Engineer: The target is a putative peroxiredoxin: MSLKVGDTIPEGSFKYIPYTSELEDSVTTALSTNEWKGKKVVLFSVPGAFTPTCHANHLPGYLQNYDAFKAKGVDVIAVVAANDAFVMSGWGRFEGVKDKILTLTDTDAKWSASLGLDKDLSAAGLGHRTWRFAIVIDDLVVKYIGVEPGPGVTVSGASEVLAKL

The starting design is a 91-residue minibinder: QDLDNMSFDEQFNFILEYFGLEDDPDKLEDFLDAWRDFLEEKYGLPPGEEFSEELKGISIEELRDLFMFFWDIFGPNFLKDLYYFYEERNQ

Backbone model:
């Protein structure tokens, strides 16, 4: 199943821990894709939190360009991975994203699998993972999708996505 | 020979050709067993005992996607380190 410009994104629910200044105030909650009705959203996906490529190259670029995205009318920036919400929350705190970027868990890569953008790495002890991609979404409709054709951050990186806005 | 200047696809194709993995299922299976040992030794990832069995019959396209995932996760030295690990094993 292939997602393309003009498609409505599949319905989904992600787990996350909203940012709080005190870690002990954090609670796991759910975010439905329906909450993005009427919003411009930039969603990107990484194979795993804290991995060298994800940590060094992908998330930091979006954080560094946060103001530029907001100037273009982006309401929500979110990263998704298959790591659980506690890992994703810890990664967001480590990277200093605070409330600027949502760090969302796609449990078992289920939502990404509905797009054909997953990989089952359970045999290697890594579980089910999401691929590296980025989607620009406006009122639930895809305006851009960049799926990485090889390793690294090219079509899914902050600079490339920003240029598509 | 000098993998440092090769792209991912160049390294992947070099490994396939050098070790003869496309045309010999026994060589591919042996390579996958070495990969399991490499993951444990280099990254502390103890994959299940059935690692090579679960990947038995994997297409070259699927193998490429899997290596791309591991390169992306573990960094650009992944295939080079695996190549040297397996090369030493085959001496």
């Amino acid at each position: 199943m292939s997602l393309k410009v003009g498609d409505t994104i599949p319905e989904g629910s992600f787990k996350y821990i909203p940012y709080t200044s005190e870690l002990e105030d954090s609670v796991t909650t759910a975010l439905s894709t329906n909450e993005w009705k009427g919003k411009k959203v930039v969603l990107f996906s990484v194979p795993g939190a804290f991995t060298p490529t994800c940590h060094a190259n992908h998330l930091p670029g979006y954080l560094q360009n946060y103001d530029a995205f907001k100037a273009k009318g982006v309401d929500v920036i979110a990263v998704v991975a298959a790591n659980d919400a506690f890992v994703m929350s810890g990664w967001g705190r480590f990277e200093g994203v605070k409330d600027k970027i949502l760090t969302l868990t796609d449990t078992d890569a289920k939502w990404s699998a509905s797009l054909g953008l997953d990989k089952d790495l359970s045999a290697a002890g890594l579980g089910h993972r999401t691929w590296r991609f980025a989607i620009v979404i406006d009122d639930l409709v895809v305006k851009y999708i960049g799926v990485e054709p090889g390793p690294g951050v090219t079509v899914s990186g902050a600079s490339e996505v920003l240029a598509k806005l | 020979q000098d993998l440092d200047n090769m792209s991912f696809d160049e390294q992947f194709n070099f490994i396939l050709e050098y070790f003869g993995l496309e045309d010999d299922p026994d060589k591919l299976e042996d390579f996958l067993d070495a990969w399991r040992d490499f993951l444990e030794e280099k990254y502390g990832l103890p994959p299940g005992e059935e690692f090579s069995e679960e990947l038995k019959g994997i297409s070259i396209e699927e193998l490429r996607d899997l290596f791309m995932f591991f390169w992306d996760i573990f960094g650009p030295n992944f295939l080079k380190d695996l190549y040297y690990f397996y090369e030493e094993r085959n001496q």

Where do they meet?

Analyst: Mostly along the binder's fourth helix. It covers target loops bearing Pro47, Leu121, Leu126, Trp131 and Pro151, a largely nonpolar surface with charged Arg132 alongside. All the structures and binding effects here are computed, and nothing is measured.

Engineer: The first mutant is Glu54→Ile/Asp65→Trp/Phe70→Leu. Binder Glu54 and Asp65 graze target Ala123 and Lys119 respectively, while Phe70 rests against target Ala124 and Leu126. How does it rate for binding?

Analyst: Very harmful, by the predictions, so the start remains the working design. The mutant has no reliable placement on the target. A smaller side chain at 70 or a bulky one at 65 could spoil the fit, but the effects can't be separated.

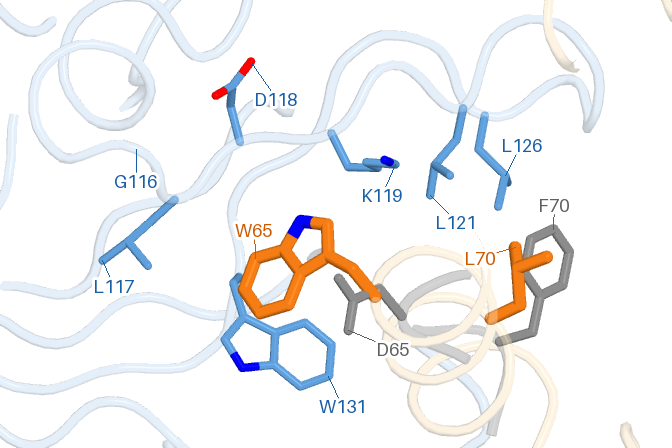
Phe70→Leu and Asp65→Trp near target Lys119, Leu126 and Trp131, with old side chains gray, new ones orange and target residues blue. Throughout, dashed lines are the polar contacts of just the one model drawn; the text counts only contacts that most of the models share.

Engineer: Binder Leu39 brushes target Ala124, as Glu54 does Ala123. Would Leu39→Met/Glu54→Gln be preferred over the working design?

Analyst: No, neither is predicted to bind better, so it isn't kept. Met39 has no lasting contact, and Gln54 still skims target Ala123. The charge at 54 seems dispensable.

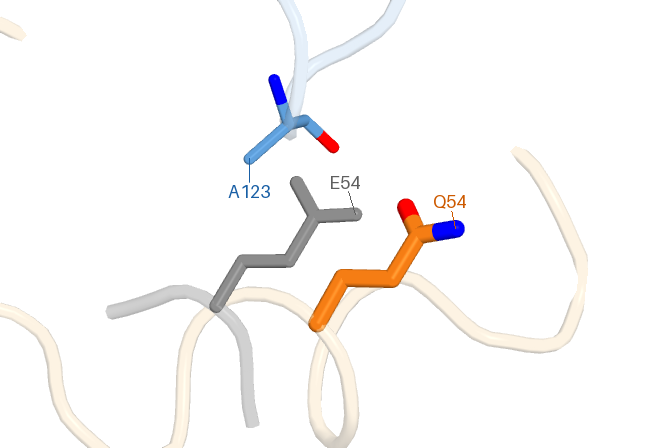
Glu54→Gln beside target Ala123.

Engineer: Binder Asp72 forms a salt bridge with target Arg132 and hydrogen bonds with Thr53 and the Gly152 backbone. Phe74 just reaches target Pro52. Will the target be bound less tightly after Asp72→Ser/Phe74→Leu?

Analyst: Yes, far less tightly in the model, with no dependable bound arrangement. Serine is short and uncharged, so losing the salt bridge is a plausible cause, though Leu74 may contribute.

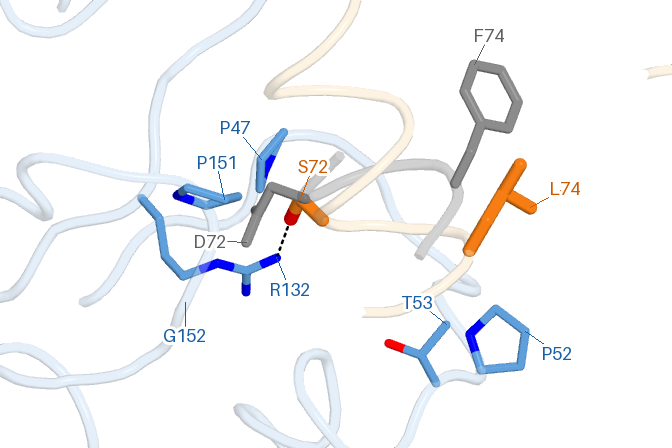
Asp72→Ser/Phe74→Leu with target Pro52, Thr53 and Arg132.

Engineer: Binder Phe69 nestles among target Pro47, Lys119, Leu121, Arg129, Thr130 and Trp131, while Glu54 sits at the rim. Does Glu54→Phe/Phe69→Ile reduce affinity?

Analyst: Yes, predicted affinity decreases. Ile69 keeps only target Lys119, Leu121 and Trp131, and Phe54 finds no steady partner. Binder Arg64 also loses its hydrogen bond to the target's Pro149 backbone. Isoleucine branches close to the backbone and may fill this hollow poorly.

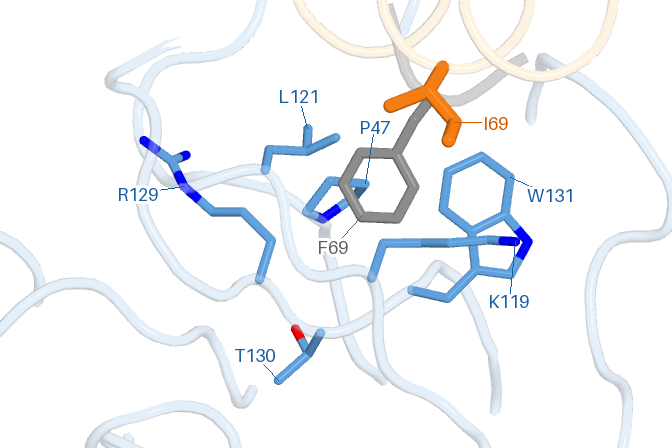
Phe69→Ile among target Pro47, Lys119, Leu121 and Trp131.

Engineer: Binder Phe8 leans on target Pro151, and Asp72 pairs with target Arg132. Does Phe8→Tyr/Asp72→Asn weaken or strengthen the grip?

Analyst: It greatly weakens the predicted grip, leaving the new contacts uncertain. Asparagine keeps aspartate's size without its charge, which suggests the charge matters, but the added hydroxyl at 8 could also hurt.

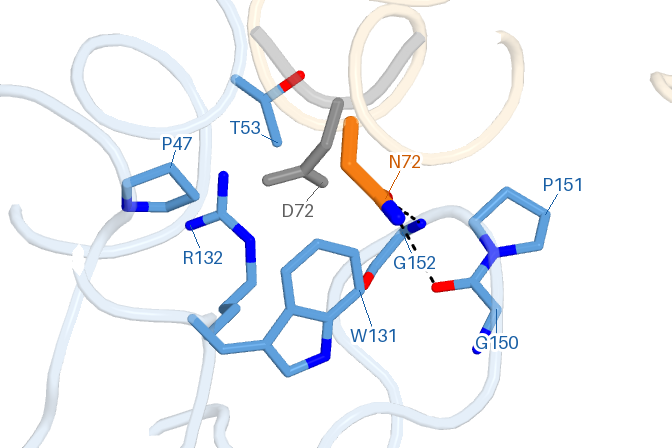
Asp72→Asn near target Thr53, Arg132 and Gly152.

Engineer: Binder Met68 lies across target Trp131, Gly150 and Pro151, next to Phe69 in its hollow. Rate Met68→Arg/Phe69→Tyr for binding.

Analyst: Most likely very harmful, and no convincing complex is predicted. Both edits bring polar groups into nonpolar packing, where they may give up water without finding partners.

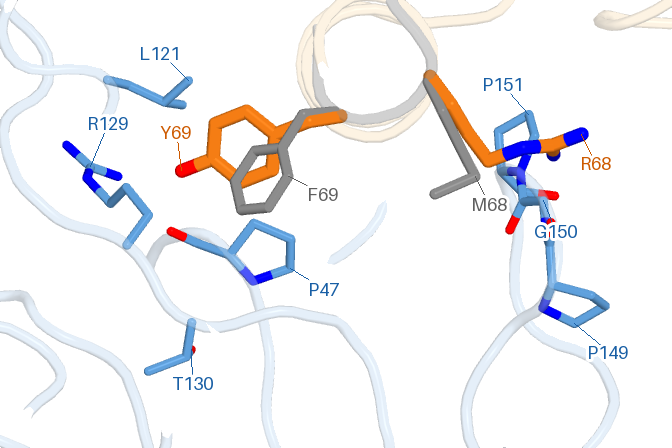
Met68→Arg/Phe69→Tyr laid onto the earlier design's pose, with target Pro47, Leu121 and Pro151.

Engineer: Phe70→Leu/Asp72→Gln replaces the ring on target Ala124 and Leu126 and the acid facing target Arg132. Would this mutant be preferred?

Analyst: No, the working design is expected to bind better. The mutant's position is unresolved. Glutamine can form hydrogen bonds but no salt bridge, and leucine may cover less surface.

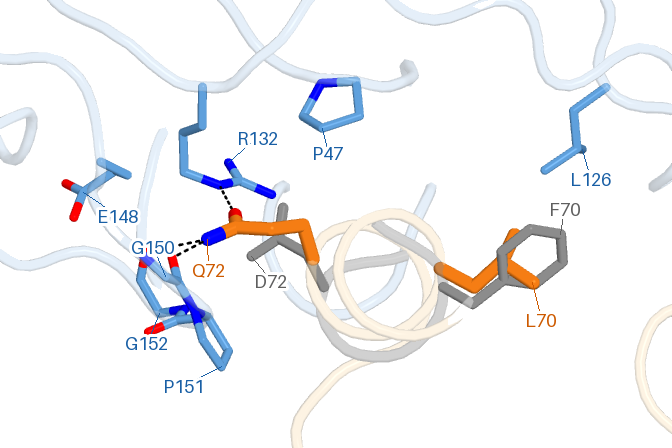
Phe70→Leu/Asp72→Gln with target Leu126, Arg132 and Gly152.

Engineer: The binder's own Pro47 has no stable contact, its Phe51 presses on target Ala123, and its Phe74 grazes target Pro52. Will binding be looser after Pro47→Leu/Phe51→Tyr/Phe74→Ile?

Analyst: Yes, much looser, as computed. There is no trustworthy placement, so contacts don't explain the loss or single out an edit.

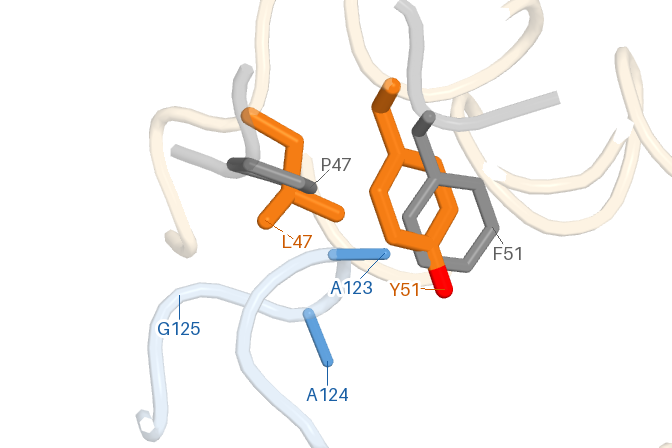
Phe51→Tyr and Pro47→Leu near target Ala123, Ala124 and Gly125.

Engineer: Binder Ile73 sits against target Pro47 and Thr51, and Phe8 against target Pro151. Does Phe8→Leu/Ile73→Ser reduce affinity?

Analyst: Yes, modelled affinity falls steeply, and no clear binding mode emerges. Small, polar serine probably leaves target Pro47 poorly covered, though losing the ring at 8 may count too.

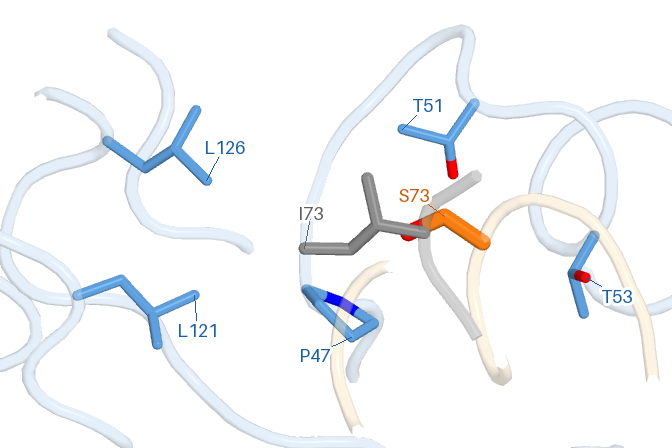
Ile73→Ser beside target Pro47 and Thr51.

Engineer: Leu45→Met/Phe70→Val/Asp72→Tyr changes a loop residue brushing target Ala124, along with the partners of target Leu126 and Arg132. Is the grip weaker or stronger?

Analyst: Far weaker in the prediction, with the docking in doubt. Tyrosine puts a large neutral ring where a compact acid fits, and valine probably lacks phenylalanine's reach.

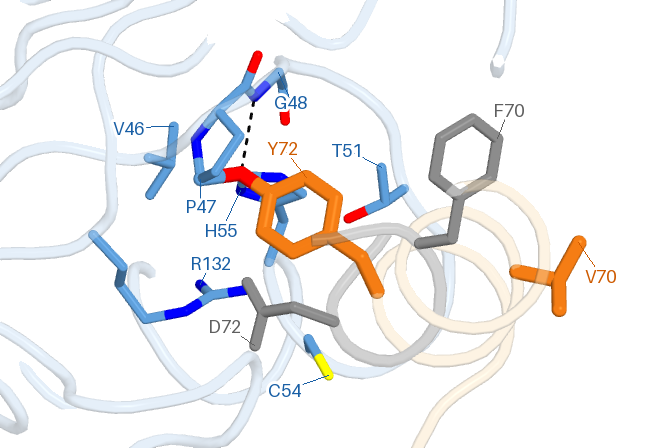
Asp72→Tyr and Phe70→Val with target Pro47, Thr51 and Arg132.

Engineer: Binder Glu54 and Phe74 lightly touch target Ala123 and Pro52, while Ile73 covers target Pro47 and Thr51. How does Glu54→Phe/Ile73→Gln/Phe74→Val rate?

Analyst: It is expected to be very harmful, and its contacts can't be assigned. Another polar residue at 73 accompanies a large loss, consistent with a need for nonpolar packing, although neither mutant isolates that position.

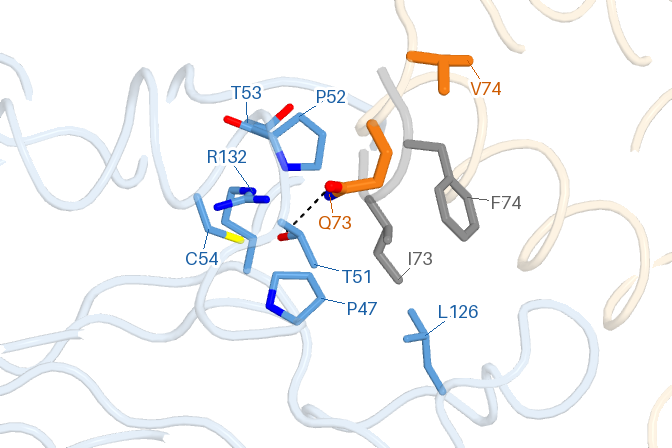
Ile73→Gln and Phe74→Val near target Pro47, Thr51 and Pro52.

Engineer: Glu54→Trp/Met68→Leu alters the rim by target Ala123 and the side chain over target Trp131, Gly150 and Pro151. Would it be preferred over the working design?

Analyst: No, predicted binding is about equal, so we still keep the start. Trp54 spreads over target Leu121, Ala123 and Ala124, and Leu68 retains methionine's partners. Binder Asp72 gains contact with target Pro47 but loses its hydrogen bond to Gly152. The gains and losses may cancel.

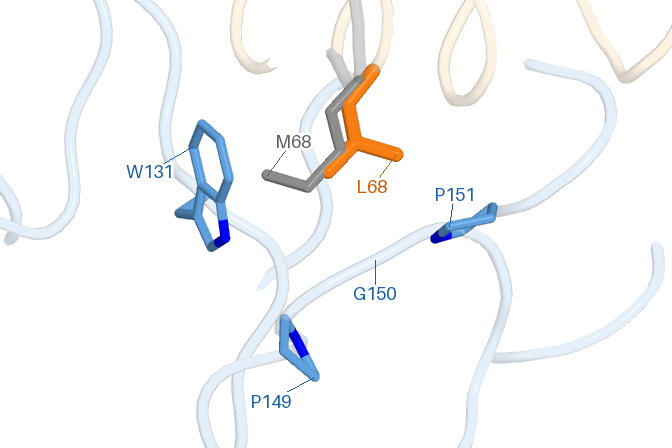
Met68→Leu against target Trp131, Gly150 and Pro151.

Engineer: Neither Pro46, in a binder loop, nor Ile60, in its fourth helix, touches the target consistently. Will the target be held less tightly after Pro46→Gln/Ile60→Pro?

Analyst: No, more tightly, according to the model, and this becomes the working design. Gln46 skims target Ala124 and Gly125, while Pro60 stays out of steady contact. Binder Gly48 gains a backbone-to-backbone hydrogen bond with target Ala123. Removing a rigid proline may let the loop settle closer, though Pro60 could act indirectly.

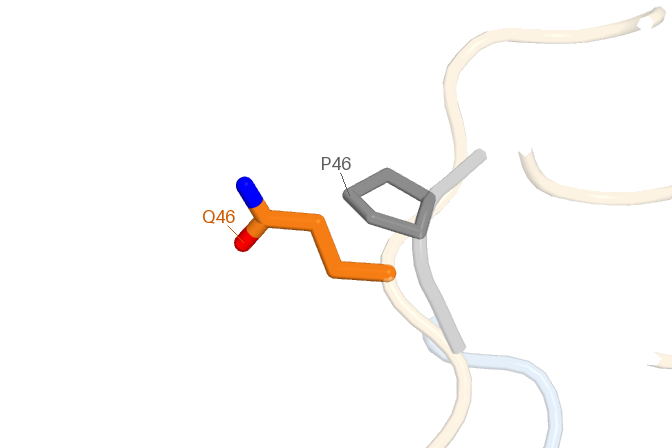
Pro46→Gln, with no target residue close enough to be drawn.

Engineer: In this working design, binder Pro47 rests on target Ala124, and Phe69 on target Lys119, Leu121 and Trp131. Does Pro47→Val/Phe69→Leu reduce affinity?

Analyst: No, computed affinity seems steady, and the mutant is set aside. Val47 keeps the proline's contact, Leu69 additionally reaches target Pro47, and binder Phe70 picks up target Leu121. However, binder Asp72 loses its packing and hydrogen bond with target Thr53, perhaps offsetting those gains.

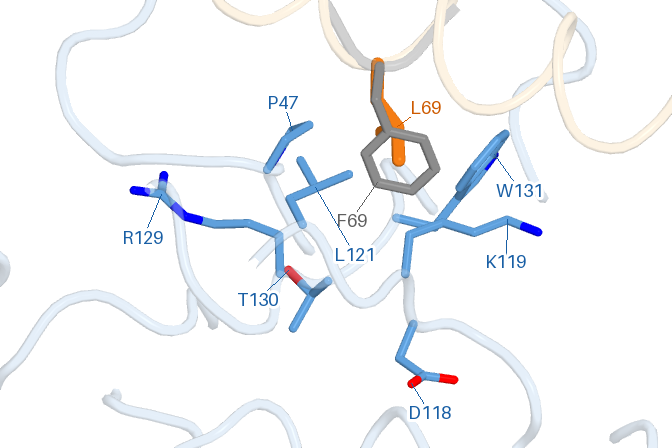
Phe69→Leu among target Pro47, Lys119, Leu121 and Trp131.

Engineer: Binder Met68 and Phe69 share target Trp131, with the former also on Gly150 and Pro151, the latter on Lys119 and Leu121. Does Met68→Ile/Phe69→Leu weaken or strengthen the grip?

Analyst: It strengthens the predicted grip, and both edits join the working design. Ile68 keeps the same partners, and Leu69 again adds target Pro47. Isoleucine is less flexible than methionine and may cost less to fix in place. Leu69 brings no net gain in the previous mutant, which points toward Ile68 or the pairing without proving either.

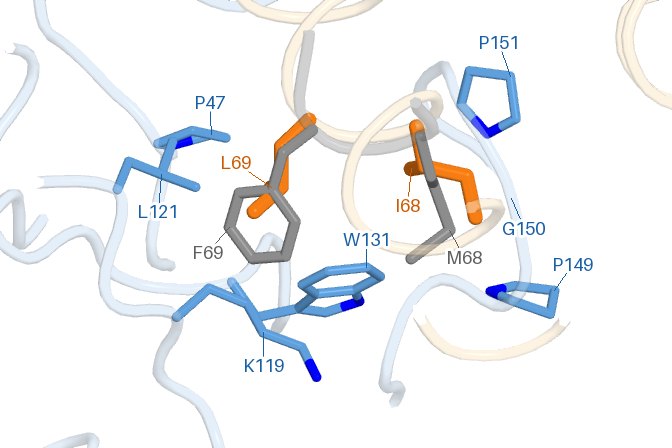
Met68→Ile/Phe69→Leu with target Pro47, Leu121, Trp131 and Pro151.

Engineer: Binder Gln1 and Trp35 lack steady target contacts, and its Pro47 lies on target Ala124. Rate Gln1→Pro/Trp35→Met/Pro47→Val for binding.

Analyst: Beneficial, by the predictions, so all three are carried forward. Val47 stays on target Ala124, while Pro1 and Met35 make no lasting contact. Binder Leu39 loses its packing against target Ala124, and binder Gly48 loses its hydrogen bond to Ala123. The contacts don't explain this gain.

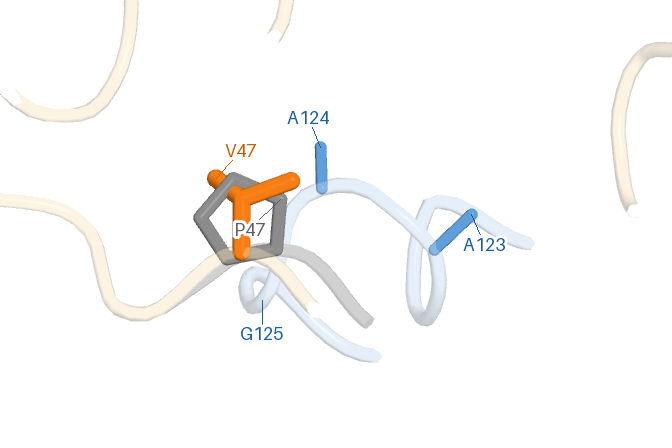
Pro47→Val beside target Ala123, Ala124 and Gly125.

Engineer: Which design comes out best overall?

Analyst: The one carrying Gln1→Pro/Trp35→Met/Pro46→Gln/Pro47→Val/Ile60→Pro/Met68→Ile/Phe69→Leu. It is predicted to bind far better than the start, with a confidently modelled interface: PDLDNMSFDEQFNFILEYFGLEDDPDKLEDFLDAMRDFLEEKYGLQVGEEFSEELKGISPEELRDLFILFWDIFGPNFLKDLYYFYEERNQ

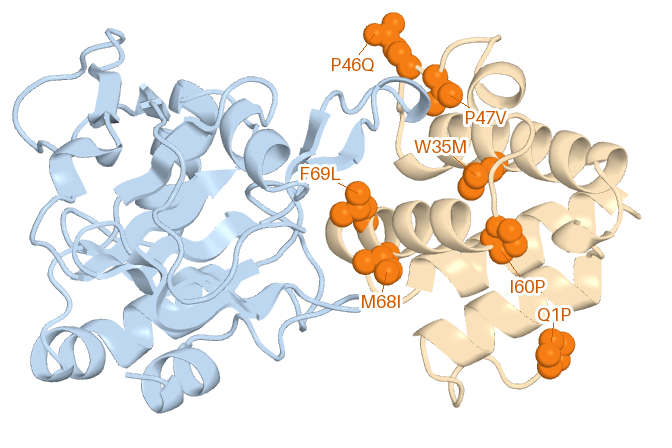
The final complex, with the target pale blue, the binder pale orange and side chains that differ from the start as orange spheres.

Engineer: What does this target want from a binder?

Analyst: The predictions favor a nonpolar helix face with one well-placed acid. Binder Asp72 pairs with target Arg132 and hydrogen bonds to the Gly152 backbone. Every mutant replacing it fares worse, though each has other edits too.

Around it, binder Ile68 covers target Trp131, Gly150 and Pro151, and Leu69 fits among target Pro47, Lys119, Leu121 and Trp131. Methionine or leucine at 68 and phenylalanine at 69 also seem acceptable. Binder Phe70 covers target Ala124 and Leu126, Phe74 joins it on Leu126, and Ile73 meets target Pro47. Binder Phe8 and Trp71 set their rings against target Pro151, while Arg64 bonds to the target's Pro149 backbone.

At the rim, binder Val47 and Phe51 lie over the patch formed by target Ala123 and Ala124. There appears to be more freedom here, with glutamine accepted at binder position 46, and glutamine or tryptophan at 54. The predictions disfavor combinations that neutralize 72, put polar groups at 68, 69 or 73, or shrink the rings at 70 and 74.